Researcher: The target is an MmcQ-like protein from Pedobacter: MITAAWIESVCLDFEGVTEHPHFDKKAFKFKNRIFATLDFERGKLSIKLSEIDQSVFCDFQPEKIYRANGAWGKQGWTIFAFNTLKSAMLIDALTLGYVMISQNKNKLS

The starting binder is a nanobody, numbered sequentially along its chain: QVQLVESGGGLVQAGGSLRLSCAASGSISSFYYMGWYRQAPGKQRELVAAIFILGSIGYADSVKGRFTLSRDNAKNTVYLQMNSLKPEDTAVYYCNVARDAIYWGQGTQVTVSS

Computed backbone of the complex, before any changes:
Amino acid sequence: MITAAWIESVCLDFEGVTEHPHFDKKAFKFKNRIFATLDFERGKLSIKLSEIDQSVFCDFQPEKIYRANGAWGKQGWTIFAFNTLKSAMLIDALTLGYVMISQNKNKLS
Amino acid sequence: QVQLVESGGGLVQAGGSLRLSCAASGSISSFYYMGWYRQAPGKQRELVAAIFILGSIGYADSVKGRFTLSRDNAKNTVYLQMNSLKPEDTAVYYCNVARDAIYWGQGTQVTVSS
Repeated sequence: MITAAWIESVCLDFEGVTEHPHFDKKAFKFKNRIFATLDFERGKLSIKLSEIDQSVFCDFQPEKIYRANGAWGKQGWTIFAFNTLKSAMLIDALTLGYVMISQNKNKLS
Repeated sequence: QVQLVESGGGLVQAGGSLRLSCAASGSISSFYYMGWYRQAPGKQRELVAAIFILGSIGYADSVKGRFTLSRDNAKNTVYLQMNSLKPEDTAVYYCNVARDAIYWGQGTQVTVSS
């Protein structure tokens, strides 16, 4: 079962990432830029992805992985309904979101 | 740049098997994604199977249990083993990889007769 603590540990293990309150959610930032937000009560993890990565994940499971509404979706924000997704996929998605915001490609070996 | 060569398509009777191969040629320092899509006439291209950047593998619900994706890292090649084929699997199958863009092969026809 995916827990909030597990998601937090994955995010905080990325170099330079910090955790912050964000309204009724939790935000993960790199150098003051948010790349992921966690709405654990609703089972949603939002990750900012490149256009390519967004399209790949959305094509895979469109009922569980989809673009955020409006301009946010166009900017790469992608909603993961994580309760029914495998943890390995969430690690892949979070890693790609981190690589995009940090430009640290060492995580893609 | 990346060039992709698909092979293994053909005509097969329902219940039969085919194995598709996709070899990536050219220089790729890392793959973010390798996968197979298919497109039947008049339909949108749909994902069949993919291996993601850190090695997780996903399948479309319509092929789970029948199709198996595997990868030979030394050859930069992805294989799609298709068992228990149905007429609904008839399509052009495209492999793709993602890096700085999405690169597509030219496709290989799979036709499943009843």

Where is the site?

Modeller: It is mostly helical, covering target residues from Ile52 to Phe60 and from Ala88 to Val99, with Ser50, Gln61 and Lys86 in loops. It mixes hydrophobic side chains with the acidic Asp53, Asp59 and Asp92. All structures and outcomes here are computed, not measured. The starting nanobody, our baseline until something beats it, has no reliable modelled position on the target.

Researcher: With Tyr33Trp in the binder's CDR1, is the complex more or less stable?

Modeller: About equally stable, by prediction. Neither ring gives a settled binding mode, so there are no contacts to compare.

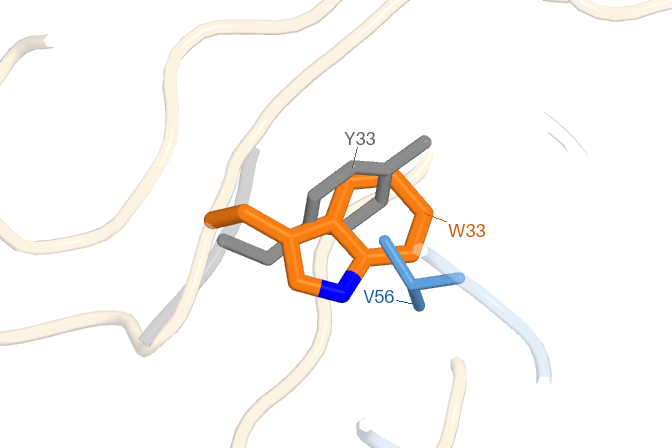
Tyr33Trp near target Val56, with the old side chain gray, the new one orange and target residues blue. Dashes in these pictures mark polar contacts in a single prediction; a bond that most other predictions lack is treated as absent in the text.

Researcher: How does Ala98Pro, in CDR3, compare with the baseline?

Modeller: It is predicted to bind comparably. Proline restricts the backbone, but the binder's placement remains uncertain.

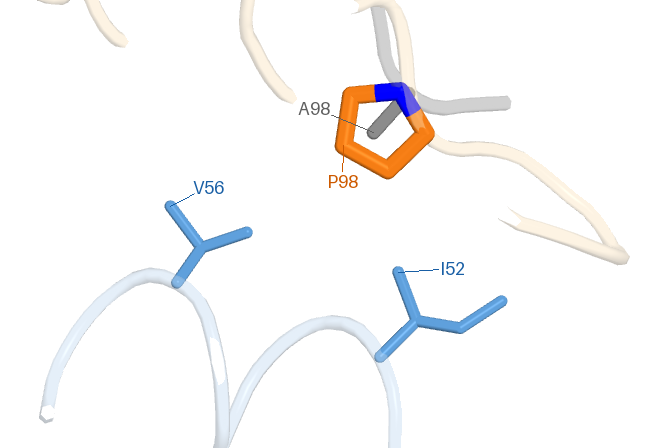
Ala98Pro, with target Ile52 and Val56.

Researcher: Does Gly58Lys, in CDR2, gain or lose affinity?

Modeller: It loses predicted affinity. A long, charged side chain replaces glycine, but without a dependable structure I can't say why that hurts.

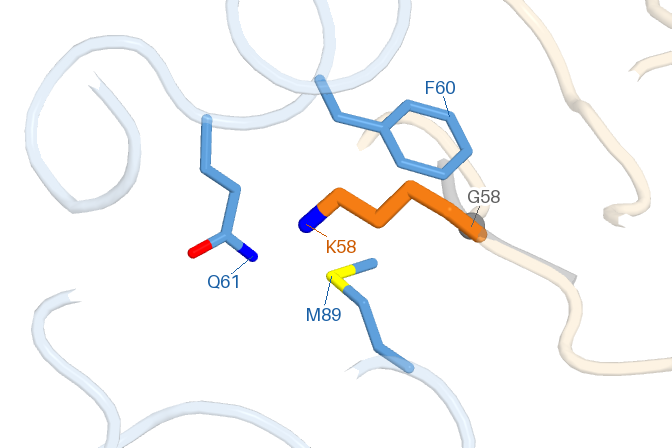
Gly58Lys, with target Phe60, Gln61 and Met89.

Researcher: Is binding better with Tyr32Ser + Ser56Arg, in CDR1 and CDR2?

Modeller: No, it is expected to be worse. The placement is still unresolved, and neither mutation can be singled out.

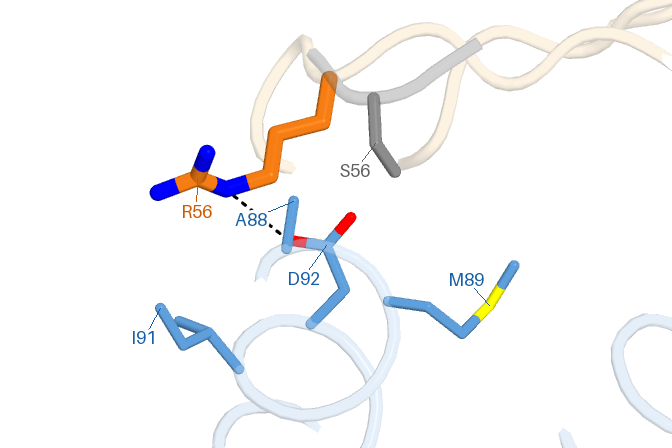
Ser56Arg, with target Ala88, Met89, Ile91 and Asp92.

Researcher: What happens with Tyr32Lys + Arg99Gly, in CDR1 and CDR3?

Modeller: Predicted binding increases, and a definite binding mode appears. Binder Lys32 forms a salt bridge with target Asp53 and rests against Leu96, while binder Gly99 just grazes target Ile52. Lysine plausibly suits a spot with an acid beside a hydrophobic residue, though removing the bulky arginine may also help. Both mutations enter the baseline.

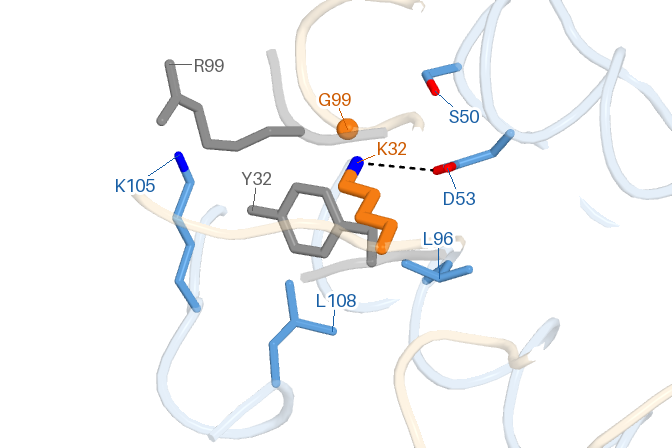
Tyr32Lys + Arg99Gly, with target residues including Asp53 and Leu96.

Researcher: Does Ile53Tyr, in CDR2, compromise binding?

Modeller: No, it is a large predicted improvement and is carried forward. The isoleucine lay against target Leu108, whereas the tyrosine contacts Leu96 and makes a backbone hydrogen bond to Asp92. Binder Leu54 gains its own backbone bond to Asp92 and packs against Ile91, although binder Ser56 loses its packing with Ala88. The ring seems to seat the loop along this helix.

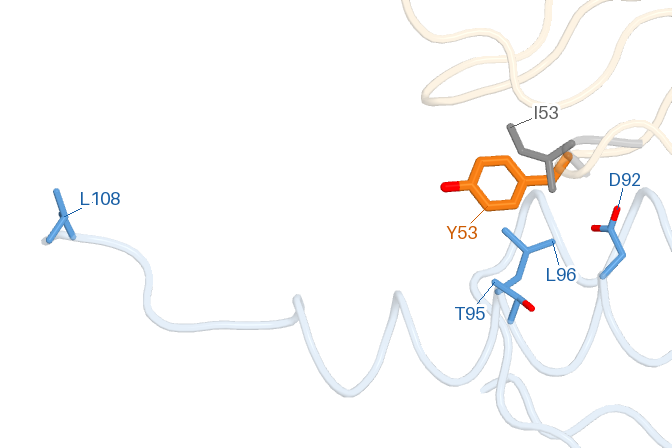
Ile53Tyr, with target Asp92, Thr95, Leu96 and Leu108.

Researcher: Would Lys32Glu + Ala101Gly make the complex more or less stable?

Modeller: Far less stable, in the prediction. The binder no longer has a clear placement. Its Lys32 had paired with target Asp53, and its Ala101, in CDR3, only brushed Ile52. Repulsion between glutamate and Asp53 is a plausible cause, but the two mutations aren't separated.

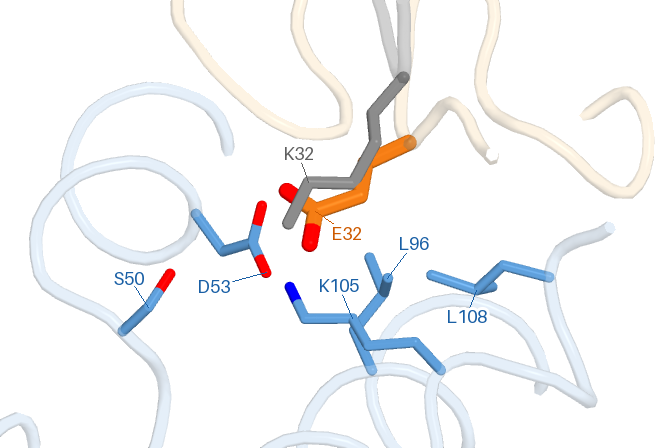
Lys32Glu, with target residues including Asp53 and Leu96.

Researcher: How does Tyr33Phe + Phe52Ile compare with the baseline?

Modeller: It is predicted to bind far worse. Binder position 33 keeps target Val56 but loses its hydrogen bond and packing with Asp53. In CDR2, Phe52 lay among target Val56, Phe57, Phe60 and Met89; isoleucine keeps the two phenylalanines and touches Asp92, but misses the other two. Binder Ala50 picks up Phe60, while Tyr53 loses its bond to Asp92 and Leu54 leaves Ile91. This design alone can't apportion the loss.

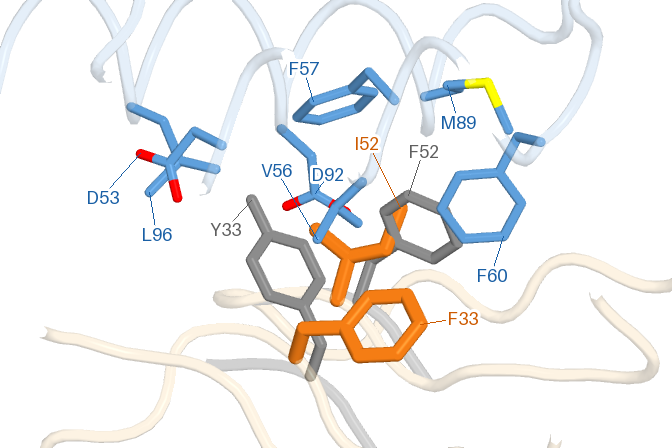
Tyr33Phe + Phe52Ile, with target residues including Asp53, Val56, Phe57, Phe60 and Met89.

Researcher: Does Ser56Asn gain or lose affinity?

Modeller: It gains predicted affinity and joins the baseline. The serine only skimmed target Ala88, Met89 and Asp92. Asparagine packs against Ala88 and hydrogen-bonds to its backbone, so the larger side chain probably closes a gap.

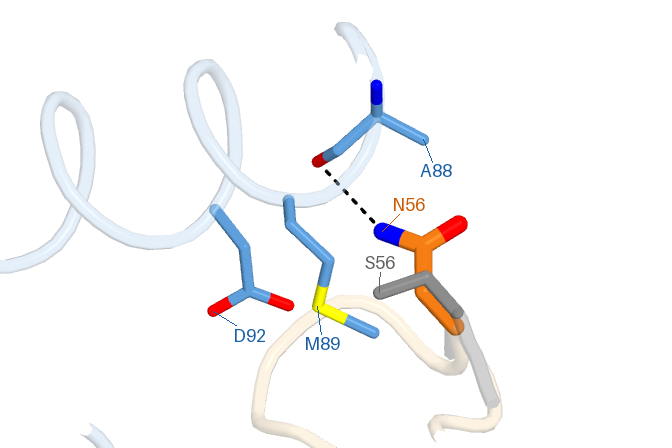
Ser56Asn, with target Ala88, Met89 and Asp92.

Researcher: Does the binder do better with Tyr53Phe + Asn56Gly?

Modeller: No, predicted binding is far worse. Binder Phe53 keeps the backbone bond to target Asp92 and the Leu96 contact, but loses Thr95. Gly56 gives up both interactions with Ala88 and makes no lasting contact. Either change could contribute.

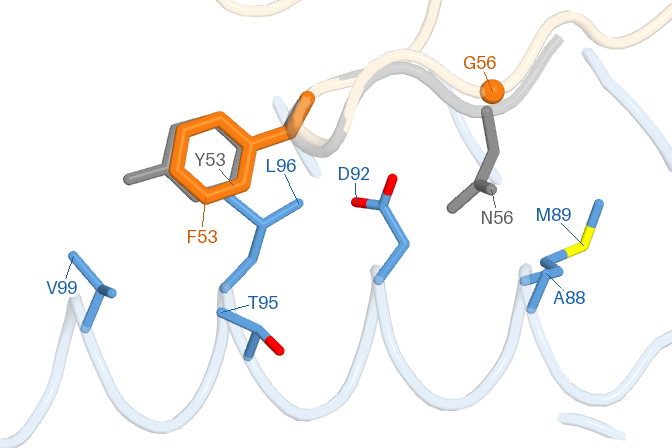
Tyr53Phe + Asn56Gly, with target residues including Ala88, Asp92, Thr95 and Leu96.

Researcher: What happens with Tyr33Phe alone?

Modeller: Predicted binding stays put, so the baseline keeps tyrosine. The hydrogen bond to target Asp53 goes, but the ring still meets Asp53 and Val56 and adds Phe57 and Leu96. The hydroxyl looks dispensable. That points to Phe52Ile in the earlier pair, perhaps because isoleucine fills the hydrophobic patch poorly, although that baseline still had Ser56.

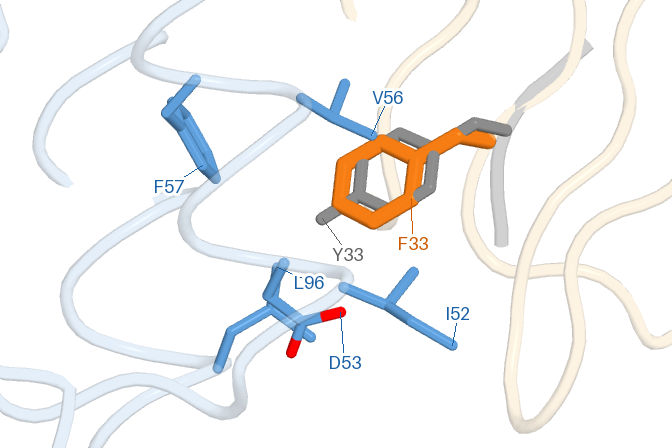
Tyr33Phe, with target residues including Asp53, Val56, Phe57 and Leu96.

Researcher: Does Tyr53Trp compromise binding?

Modeller: Yes, by prediction it does. Tryptophan keeps target Leu96 and reaches Val99, but loses Thr95 and the backbone bond to Asp92. Binder Leu54 also comes off Ile91. The double ring may be too big for the loop to sit closely.

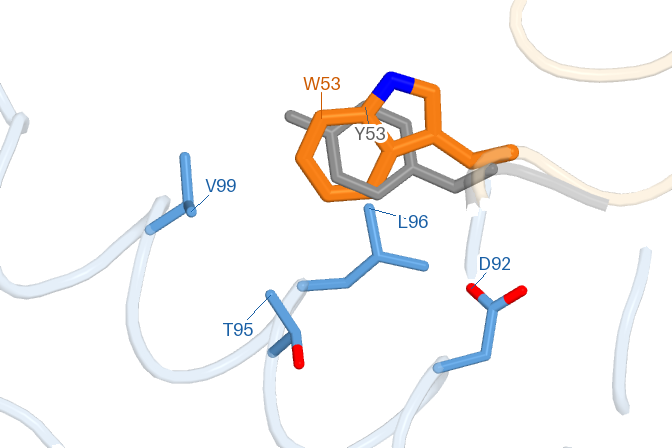
Tyr53Trp, with target Asp92, Thr95, Leu96 and Val99.

Researcher: With Tyr53Phe alone, is the complex more or less stable?

Modeller: It is computed to be about equally stable, and the baseline stands. Phenylalanine preserves the backbone bond to target Asp92 and the packing with Thr95 and Leu96, so the ring appears to matter more than the hydroxyl. This implicates Asn56Gly in the large loss when the two were combined.

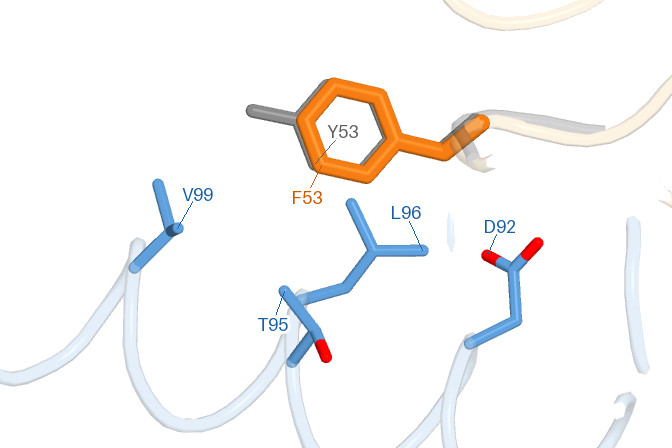
Tyr53Phe, with target Asp92, Thr95, Leu96 and Val99.

Researcher: How does Asn56Arg + Ala101Tyr compare with the baseline?

Modeller: It is expected to bind far worse. The binder shifts, and neither new side chain holds a contact. The bond and packing with target Ala88 go, as does the light touch on Ile52, and binder Leu54 leaves Ile91. Added bulk may be responsible, at either position or both.

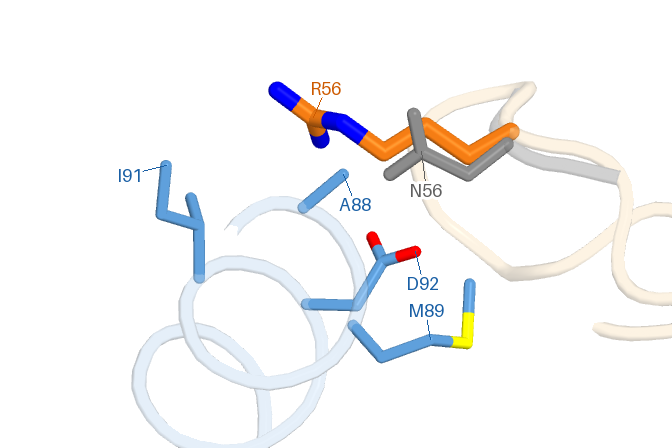
Asn56Arg, with target Ala88, Met89, Ile91 and Asp92.

Researcher: Does Tyr33Asp gain or lose affinity?

Modeller: It loses a great deal of predicted affinity. Aspartate still touches target Val56, but puts a negative charge near Asp53, where tyrosine packed and hydrogen-bonded. Since phenylalanine manages without that bond, repulsion and the missing ring are the likelier causes.

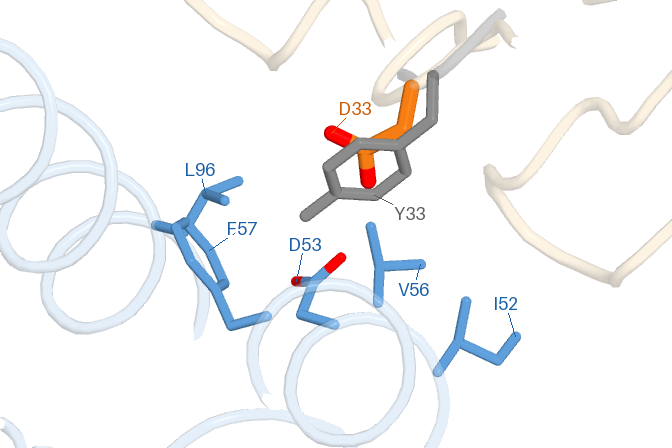
Tyr33Asp, with target residues including Asp53 and Val56.

Researcher: Is binding better with Asn56Val?

Modeller: No, it is predicted to be about the same, so asparagine stays. Valine can't make the hydrogen bond to the backbone of target Ala88, but it packs against Ala88, Met89 and Asp92. Filling this space apparently serves as well as forming the bond.

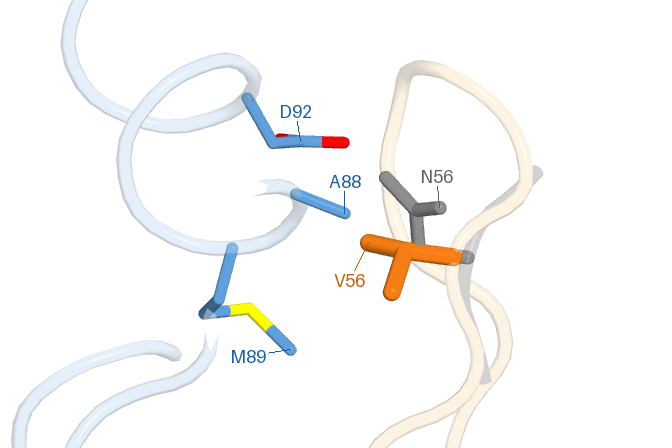
Asn56Val, with target Ala88, Met89 and Asp92.

Researcher: What happens with Tyr53Val?

Modeller: Predicted binding decreases. Valine keeps target Leu96 but loses Thr95 and the backbone bond to Asp92. Binder Leu54 loses its Asp92 bond and Ile91 contact, and binder Lys32 comes off Leu96. Like the original isoleucine, this branched side chain seems unable to seat the loop as a single ring does.

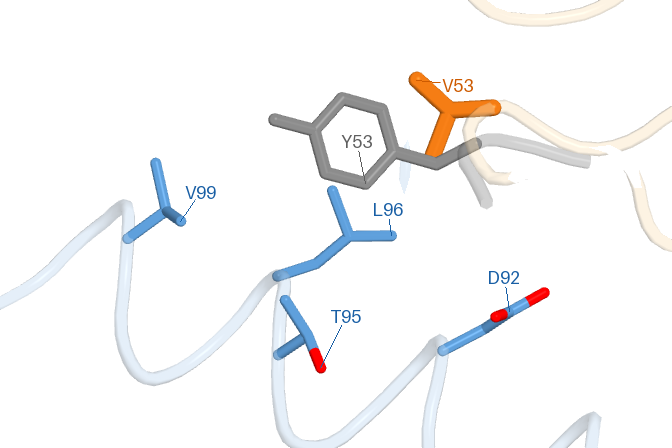
Tyr53Val, with target Asp92, Thr95, Leu96 and Val99.

Researcher: Which design is best overall?

Modeller: The one carrying Tyr32Lys + Ile53Tyr + Ser56Asn + Arg99Gly. It is predicted to bind far better than the start, with a confidently modelled interface.

Its sequence is: QVQLVESGGGLVQAGGSLRLSCAASGSISSFKYMGWYRQAPGKQRELVAAIFYLGNIGYADSVKGRFTLSRDNAKNTVYLQMNSLKPEDTAVYYCNVAGDAIYWGQGTQVTVSS

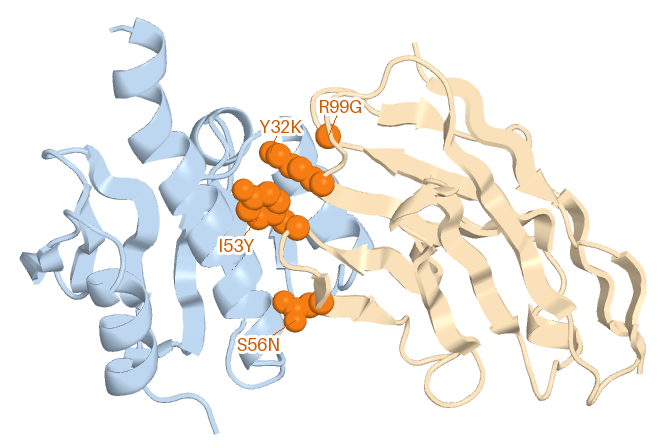
The final complex, with the target pale blue, the binder pale orange and the side chains that differ from the start as orange spheres.

Researcher: What does this target want from a binder?

Modeller: The predictions favor a CDR1 that complements target Asp53 and a CDR2 that fits the hydrophobic helical surface. In CDR1, that means lysine at 32, though it was never changed alone, and tyrosine or phenylalanine at 33.

In CDR2, they favor phenylalanine at 52 against target Val56, Phe57, Phe60 and Met89. Position 53 does best with tyrosine or phenylalanine over Thr95 and Leu96, where it and binder Leu54 make backbone bonds to Asp92. Position 56 suits a modest side chain, asparagine or valine, against Ala88.

In the framework, binder Tyr37 hydrogen-bonds to target Asp59 and Leu47 contacts Asp59 and Phe60, while Ile102 in CDR3 meets Ile52. None of these was varied, nor was binder Lys64, which sits near the like-charged target Lys86.

The predictions argue against acidic residues near target Asp53, and against tryptophan or branched aliphatic side chains at binder position 53. On evidence from paired mutations only, they also disfavor isoleucine at 52 and glycine or arginine at 56.